Nanobody variants against the transcriptional regulator ClgR

Target, ClgR: MVLVRQEIGDVLRDFRLQKGRTLRQVASKASVALGYLSEVERGQKEASSEILASVAEALDTPISVIMHEVGDRIAVLEGLSTPSVPDSLPDDLVAEFDADMMVR

Starting nanobody, numbered sequentially like the target rather than by an antibody scheme: QVQLVETGGGLVQAGGSLRLSCATSGFISRSNVRGWYRQAPGKERELVASIIRSGYTNYADSVKGRFTISRDNAKNTISLEMNSLKPDDTAVYYCNIKIGGPFESENWGQGTQVTVSS

The predicted pose of the binder on its target:
């Protein structure tokens, strides 16, 4: 199962870095605790719709752009996350999902 | 320690084209933003283009439609294709990477000169 909160967190962090802003600057402008936003970016907390809207506004980025990027990343994961588990147990290799390969 | 090396700068006539390349070595986390900045004499360094890992790009208004940033994951490089060059594009062009994580960092290349003559 794809963890949507991890992809949202990754996208928020990437847009923050692209805007040249620190975690503290975005947290302050969005009126959220620094530690909370850090956990959201790392996929350890699920942000509410209100928090997502506040962070998007703090990034001067429409929420639709953020969610479109999340959707694109999830679509790549869905194309690459098909399990290669055979109907019978193999004696050797089992394909391992590698997240780094999704960005190539 | 992340190292960035720019290539492809030079002298070109107005209306011409150049392609800059930036090779990256060292540790890079999954969260990274790469870009090109430029600094003309007497001016502050300004963003030209940036690209996040998934390919979402951002451009300065002055270069939209003329410059294209791209990335090559196999070679760990980014490129800036510059078309329809103007004398105002004359500057030192710097490669940049911003790396996310518990201790975020920012790294710069040494820069490559681009000179556009009339």
């Amino acid at each position: 199962m794809v963890l949507v909160r991890q992809e949202i967190g990754d996208v928020l962090r990437d847009f923050r870095l692209q805007k040249g802003r620190t975690l503290r600057q975005v947290a302050s402008k969005a009126s959220v605790a620094l530690g909370y936003l850090s956990e959201v970016e790392r996929g350890q907390k699920e942000a509410s719709s209100e928090i997502l809207a506040s962070v998007a506004e703090a990034l001067d980025t429409p929420i639709s752009v953020i969610m479109h990027e999340v959707g694109d990343r999830i679509a790549v994961l869905e194309g690459l996350s098909t399990p290669s588990v055979p109907d019978s147990l193999p004696d050797d290799l089992v394909a391992e999902f590698d997240a780094d390969m999704m960005v190539r | 320690q992340v190292q960035l090396v720019e290539t492809g700068g030079g002298l070109v006539q107005a209306g011409g084209s150049l392609r800059l390349s930036c090779a990256t070595s060292g540790f890079i986390s999954r969260s990274n933003v790469r870009g090109w900045y430029r600094q003309a004499p007497g001016k502050e360094r300004e963003l030209v283009a940036s690209i996040i890992r998934s390919g979402y790009t951002n451009y300065a208004d002055s270069v939209k439609g003329r410059f294209t940033i791209s990335r090559d994951n196999a070679k760990n490089t980014i490129s800036l294709e510059m078309n329809s060059l103007k004398p105002d594009d004359t500057a030192v062009y710097y490669c940049n990477i911003k790396i996310g994580g518990p201790f975020e960092s920012e790294n710069w290349g040494q820069g490559t000169q681009v000179t556009v003559s009339s």

All structures and binding outcomes here were predicted by computer, and none was measured experimentally.

1. The first variant changed the nanobody's Tyr56 to Gln and Lys98 to Tyr. Tyr56, in CDR2, had packed against the target's Phe15 and Val65 and made a backbone hydrogen bond to Gln18, while Lys98, in CDR3, lay against target Leu17. Predicted affinity was far lower than for the parent, here the starting design. No reliable pose emerged. Polar Gln probably covered the two hydrophobic residues poorly, though Tyr98 may also have contributed.

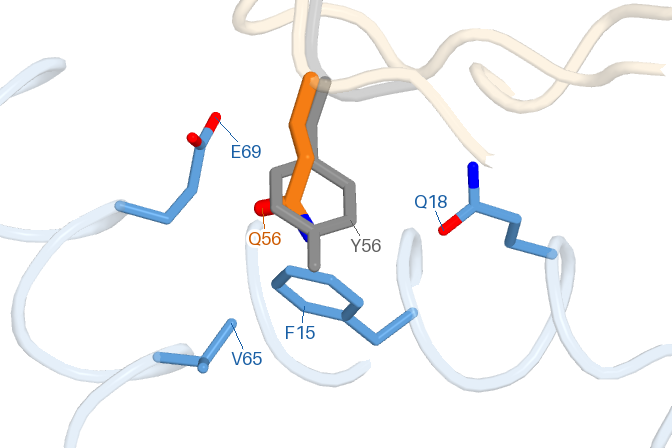
Tyr56 to Gln on the parent's pose, with the old side chain gray, the new one orange, and target Phe15, Gln18, Val65 and Glu69 blue. Here and below, any dashes link polar atoms that lie close in one sampled model; the text goes by what most predictions agree on, which may be fewer bonds.

2. Two CDR2 replacements were combined, Arg53 to Glu and Tyr56 to Gly. Arg53 had touched target Val103 and sat near the like-charged Arg73, and Tyr56 covered Phe15 and Val65. The pair was computed to be strongly unfavorable, with no dependable placement on ClgR. Glu should have eased the repulsion, but losing the whole ring at 56 plausibly cost more.

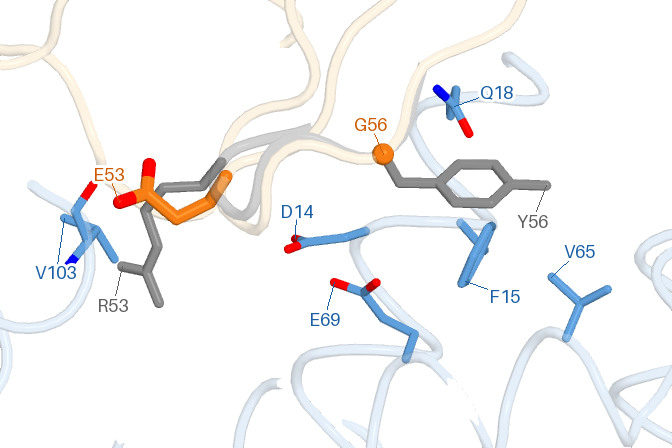
Arg53 to Glu and Tyr56 to Gly on the parent's pose, near target Phe15, Val65 and Val103.

3. Val33 to Lys came with Tyr56 to Trp. Val33, in CDR1, had nestled against target Asp14, Leu17 and Gln18, and Tyr56 against Phe15 and Val65. This variant was expected to be a much weaker binder, and its position was unresolved. Both new side chains were larger, so either might have crowded the target helix.

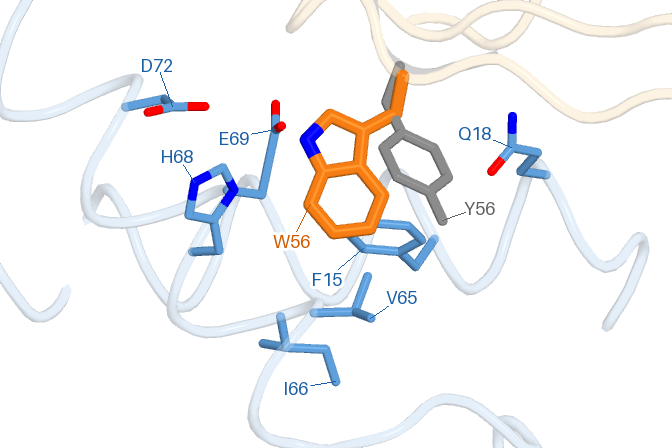
Tyr56 to Trp on the parent's pose, beside target Phe15, Gln18, Val65 and Glu69.

4. This variant paired Ser54 to Asn with Tyr56 to Gly. Ser54, in CDR2, had hydrogen-bonded to target Glu69 and packed on Arg73, next to the patch under Tyr56. Predicted binding was sharply reduced, again without a trustworthy pose. Gly56 was shared with variant 2, making the missing ring a likely cause and leaving Asn54 hard to judge.

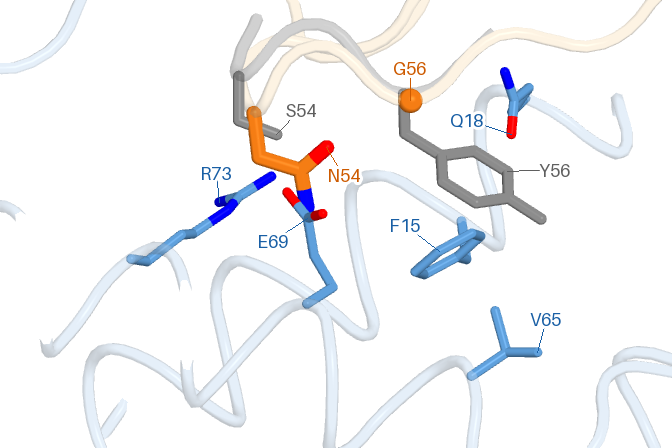
Ser54 to Asn and Tyr56 to Gly on the parent's pose, with target Phe15, Val65, Glu69 and Arg73.

5. The replacements were Asn58 to Glu in CDR2 and Ile99 to Leu in CDR3. Asn58 had rested on target Gln18, and Ile99 only grazed Leu17. Predicted affinity was higher, and this variant became the parent. Glu58 kept the Gln18 contact and added a salt bridge to Lys19, while Leu99 stayed marginal. The pose shifted, bringing Tyr56 against target Glu69 and letting Lys98 hydrogen-bond to the Leu17 backbone. The new charge pair was the likeliest explanation, although it was not tested alone.

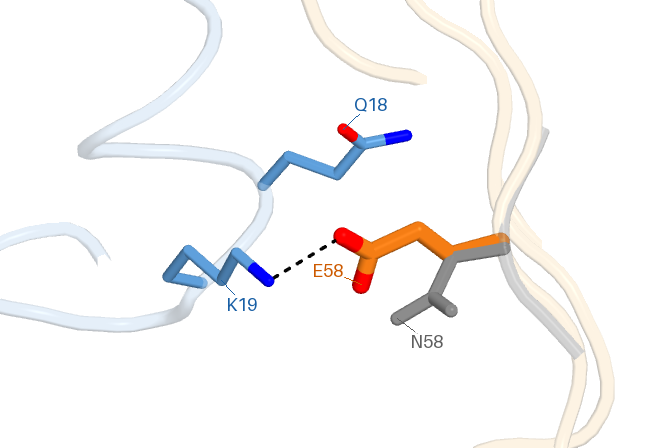
Asn58 to Glu, with target Gln18 and Lys19.

6. In CDR1, Gly26 to Val was combined with Ser29 to Trp. Gly26 had no consistent target contact, and Ser29 just brushed target Asp100. Predicted binding was greatly reduced, and the complex was too uncertain to read. The old contacts did not explain this, but glycine permits backbone angles that valine resists, so the loop may have changed shape.

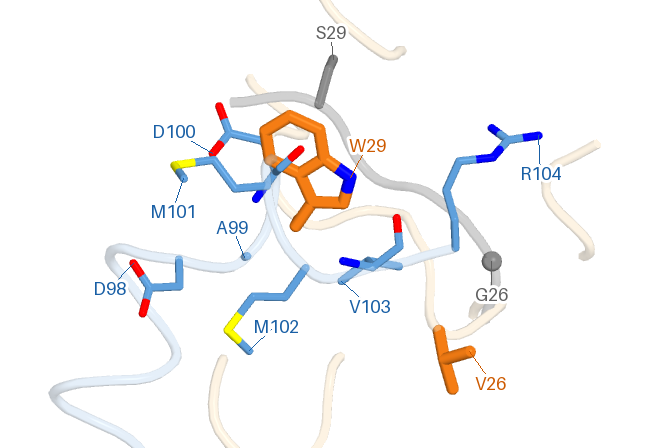
Gly26 to Val and Ser29 to Trp on the parent's pose, near target Asp98 through Arg104.

7. Next came Ile51 to Leu and Ser54 to Gln, both in CDR2. Ile51 had scarcely reached target Gln18, whereas Ser54 now hydrogen-bonded to both Glu69 and Arg73. The combination was computed to be highly unfavorable and gave no credible pose. Gln can form hydrogen bonds too, but it was perhaps too long for a gap that a short hydroxyl side chain had spanned.

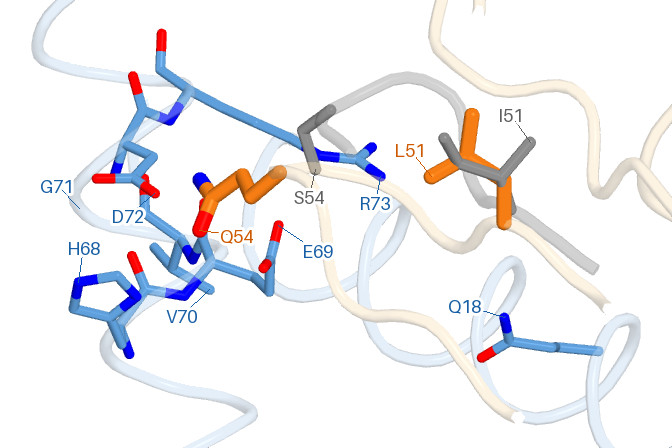
Ile51 to Leu and Ser54 to Gln on the parent's pose, with target Gln18, Glu69 and Arg73.

8. Phe27 to Thr and Arg30 to Pro altered CDR1. Phe27 had packed on target Val103, and Arg30 formed salt bridges with Glu7 and Asp10 while touching Asp100. A far weaker binder was expected, with no settled arrangement. Proline could not pair with those acids and may have distorted the loop, while Thr offered less packing surface than Phe.

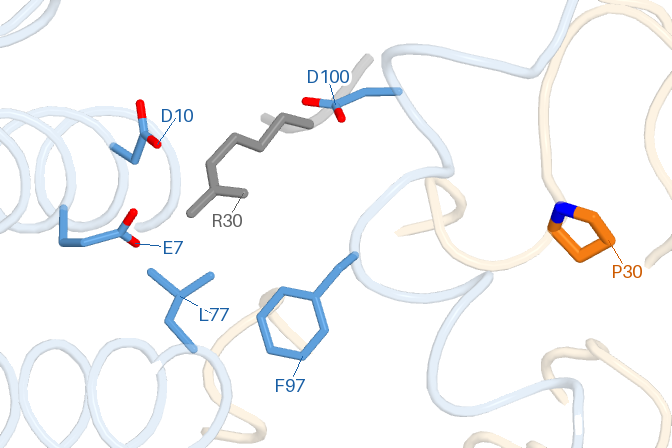
Arg30 to Pro on the parent's pose, facing target Glu7, Asp10 and Asp100.

9. This variant carried Ser31 to Leu and Tyr56 to Leu. Ser31, in CDR1, had lain against target Arg13 and hydrogen-bonded to Asp14, and Tyr56 covered Phe15, Val65 and Glu69. Predicted affinity was much lower, and the nanobody could not be placed reliably. Leu31 had no hydroxyl to offer Asp14, and branched Leu56 may have been a poor substitute for a flat ring.

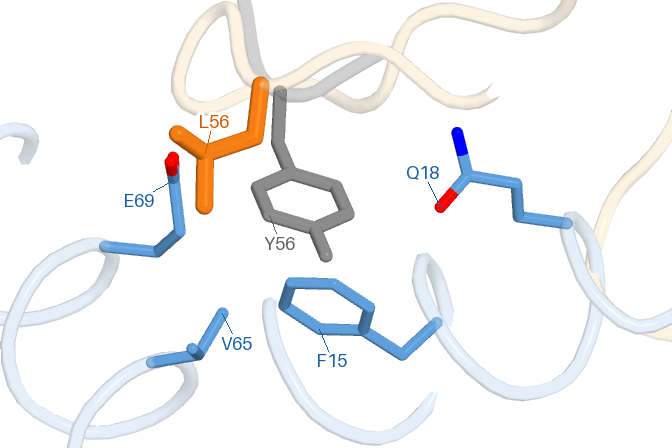
Tyr56 to Leu on the parent's pose, against target Phe15, Gln18, Val65 and Glu69.

10. Ser50 to Trp in CDR2 accompanied Glu104 to Pro in CDR3. Ser50 had hydrogen-bonded to target Gln18, and Glu104 formed a salt bridge with Arg16 despite lying near Glu41. Together they were computed to be very unfavorable, leaving the binding mode undefined. Trp probably lacked room beside Gln18, and Pro removed the charge that had complemented Arg16.

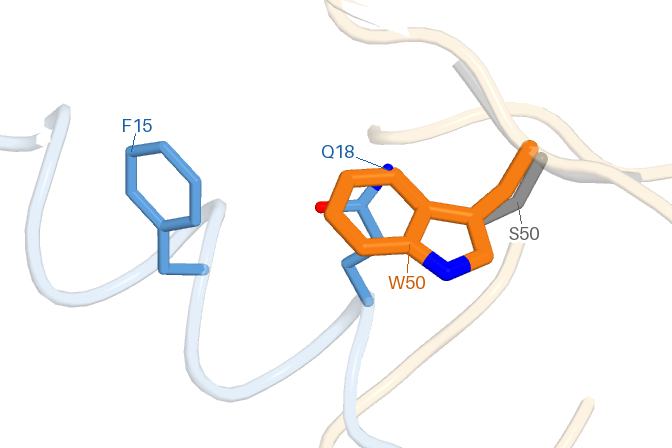
Ser50 to Trp on the parent's pose, next to target Phe15 and Gln18.

11. The CDR1 replacements here were Gly26 to Thr and Ile28 to Leu. Gly26 had no lasting contact, and Ile28 only skimmed target Asp100. Predicted binding was heavily reduced, with no convincing pose. Contacts offered no explanation. As in variant 6, a beta-branched residue had replaced Gly26, hinting that the loop needed glycine's backbone freedom.

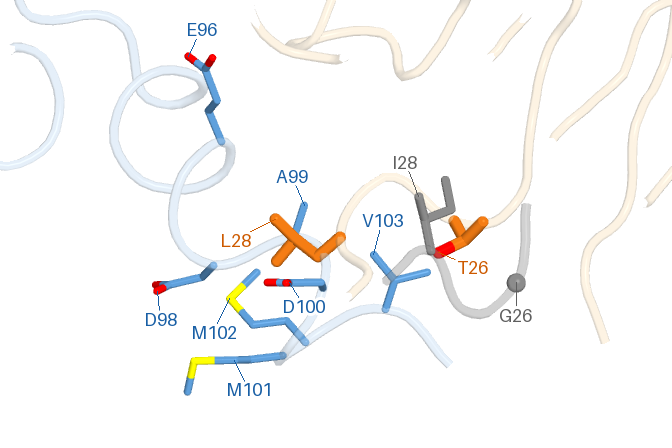
Gly26 to Thr and Ile28 to Leu on the parent's pose, near target Asp100 and Val103.

12. In CDR2, Ile52 to Met was paired with Tyr56 to Phe. Ile52 had packed against target Asp14, Phe15 and Gln18, and Tyr56 against Phe15, Val65 and Glu69. This variant was expected to be a stronger binder and became the parent. Both new residues kept those packing partners, though the pose shifted and two hydrogen bonds disappeared, from position 56 to Gln18 and from Lys98 to Leu17. Flexible Met and the less polar ring may have fitted better around Phe15, but their contributions could not be separated.

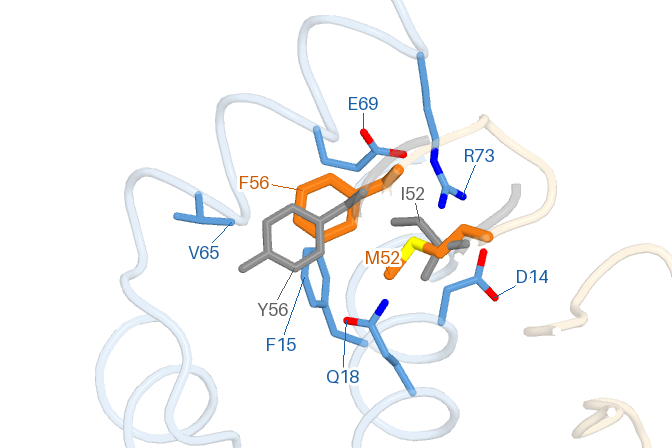
Ile52 to Met and Tyr56 to Phe, with target Asp14, Phe15, Gln18, Val65 and Glu69.

13. Phe56 to Trp was tried with Glu104 to Gln. Phe56 had covered target Phe15, Val65 and Glu69, and Glu104 paired with Arg16 near Glu41. Predicted affinity was far lower. The nanobody adopted a different pose, in which Trp56 still touched Phe15 and Val65 but not Glu69, and Gln104 held no consistent contact. The larger ring may have displaced the binder, and neutralizing 104 gave up the salt bridge along with any repulsion from Glu41.

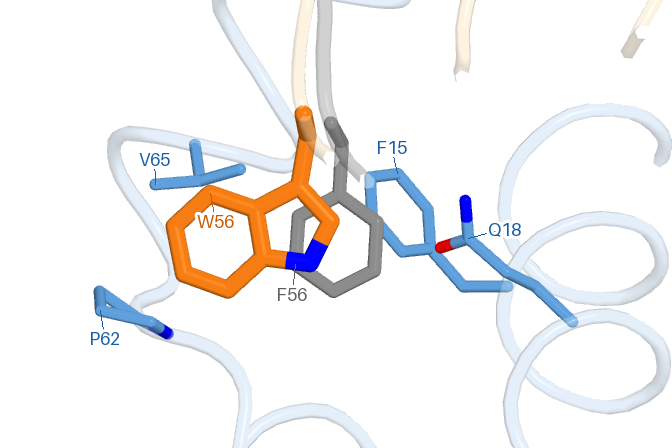
Phe56 to Trp, with the parent laid onto the variant's pose, near target Phe15, Pro62 and Val65.

14. Two serines were replaced, Ser31 to Asn and Ser54 to Thr. Ser31 had hydrogen-bonded to target Arg13 and Asp14, while Ser54 bonded to Glu69 and leaned on Arg73. Predicted binding was markedly reduced, and no clear pose was found. Both replacements were polar but slightly larger, suggesting that at least one site had little spare room.

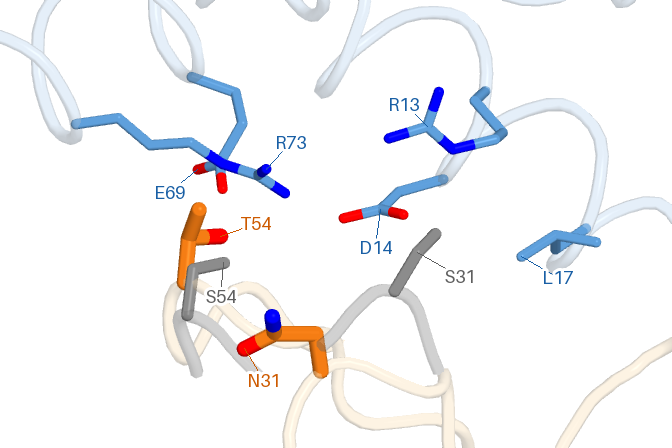
Ser31 to Asn and Ser54 to Thr on the parent's pose, with target Arg13, Asp14, Glu69 and Arg73.

15. Ser54 to Asp was combined with Glu104 to Thr. Ser54 had sat by target Glu69 and Arg73, and Glu104 was salt-bridged to Arg16. The variant was expected to be a much weaker binder, with an uncertain orientation. Asp might have attracted Arg73, but it would also have put a negative charge beside Glu69, and Thr could not maintain the salt bridge.

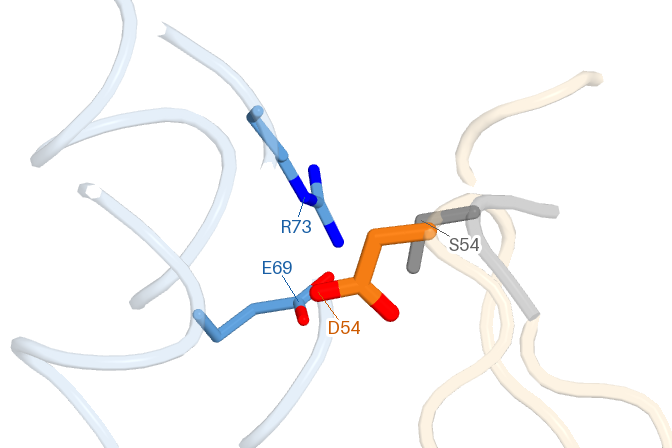
Ser54 to Asp on the parent's pose, by target Glu69 and Arg73.

16. This variant had Met52 to His and Ser54 to Gln. Met52 had lain across target Asp14, Phe15 and Gln18, and Ser54 hydrogen-bonded to Glu69. The pair was computed to be strongly unfavorable and yielded no dependable complex. A rigid, polar ring may have fitted poorly against Phe15, but Gln54 also appeared in variant 7 and could have been enough by itself.

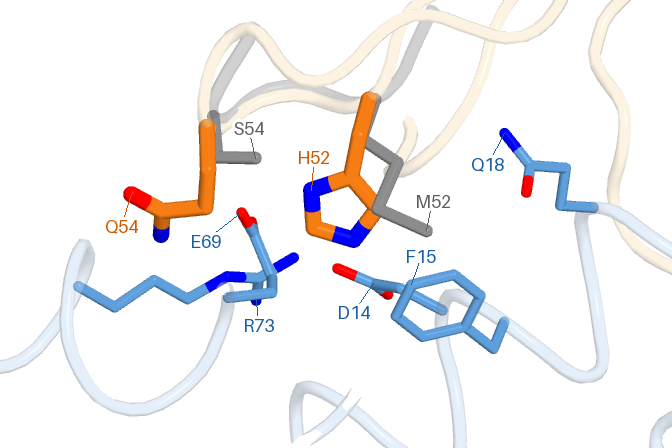
Met52 to His and Ser54 to Gln on the parent's pose, with target Asp14, Phe15, Gln18, Glu69 and Arg73.

17. Phe56 to Leu came with Gly100 to Glu in CDR3. Phe56 had packed on target Phe15, Val65 and Glu69, and Gly100 was only just in reach of Leu17. Predicted affinity was much lower, and the pose was unreliable. As in variant 9, hydrophobicity without a ring seemed insufficient at 56, though Glu100 could also have disturbed CDR3.

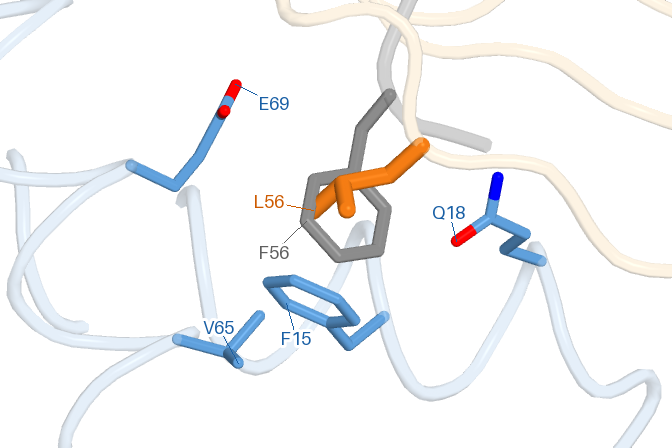
Phe56 to Leu, with target Phe15, Gln18, Val65 and Glu69.

18. The nanobody received Arg34 to Met in CDR1 and Phe103 to Asp in CDR3. Neither old residue had touched the target consistently. Predicted binding was improved, and this variant became the parent. The new residues made no regular contacts either, so the interface did not explain the gain. An indirect effect on loop shape or overall charge was possible.

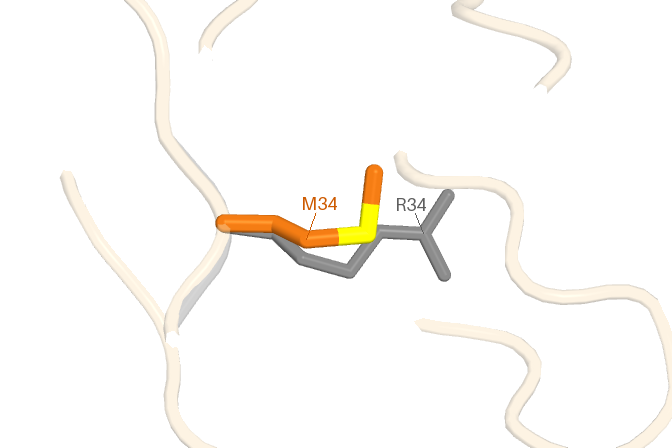
Arg34 to Met, with no target residue close enough to be drawn.

19. Asn32 to Phe in CDR1 was paired with Gly100 to Val in CDR3. Asn32 had lightly touched target Asp14 and Leu17, and Gly100 grazed Leu17. This was computed to be very unfavorable, with no well-defined pose. Rather than adding packing on Leu17, the extra bulk may have obstructed the helix or reshaped the loops.

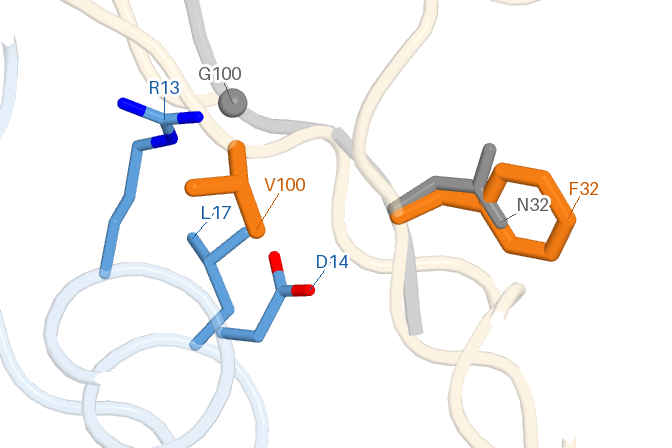
Asn32 to Phe and Gly100 to Val on the parent's pose, near target Arg13, Asp14 and Leu17.

The best design was variant 18, with a confidently modelled interface and far higher predicted affinity than the start. It carried Arg34 to Met, Ile52 to Met, Tyr56 to Phe, Asn58 to Glu, Ile99 to Leu and Phe103 to Asp.

Final nanobody: QVQLVETGGGLVQAGGSLRLSCATSGFISRSNVMGWYRQAPGKERELVASIMRSGFTEYADSVKGRFTISRDNAKNTISLEMNSLKPDDTAVYYCNIKLGGPDESENWGQGTQVTVSS

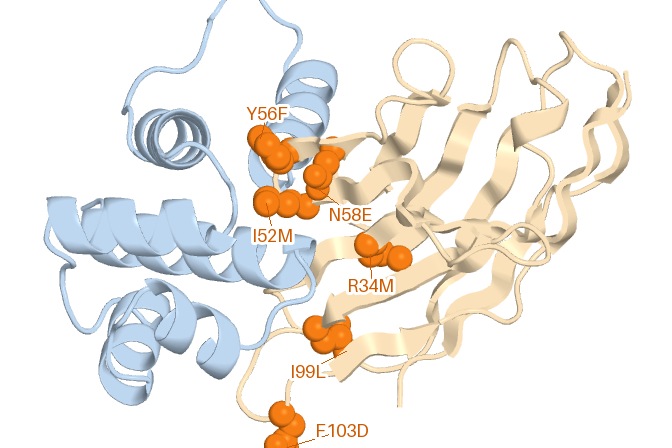
The final complex, with the target pale blue, the nanobody pale orange, and side chains differing from the start as orange spheres.

Because replacements always came in pairs, the preferences at single positions remained inferences. The predictions favored a binder that covered the ClgR helix from Arg13 to Lys19 and reached across to Val65, Glu69 and Arg73. Packing came from a six-membered aromatic ring at binder position 56, over target Phe15 and Val65, a flexible hydrophobic Met52 beside it, and compact Val33 and the long Lys98 side chain against Leu17. Small serines supplied hydrogen bonds, from 31 to target Arg13 and Asp14, from 50 to Gln18, and from 54 to Glu69. Glutamates at binder positions 58 and 104 complemented target Lys19 and Arg16.

The predictions argued against enlarging those serines, putting Trp or a nonaromatic residue at 56, removing the charge at 104, or replacing the binder's Gly26 and Gly100, even though those glycines made little or no contact with ClgR.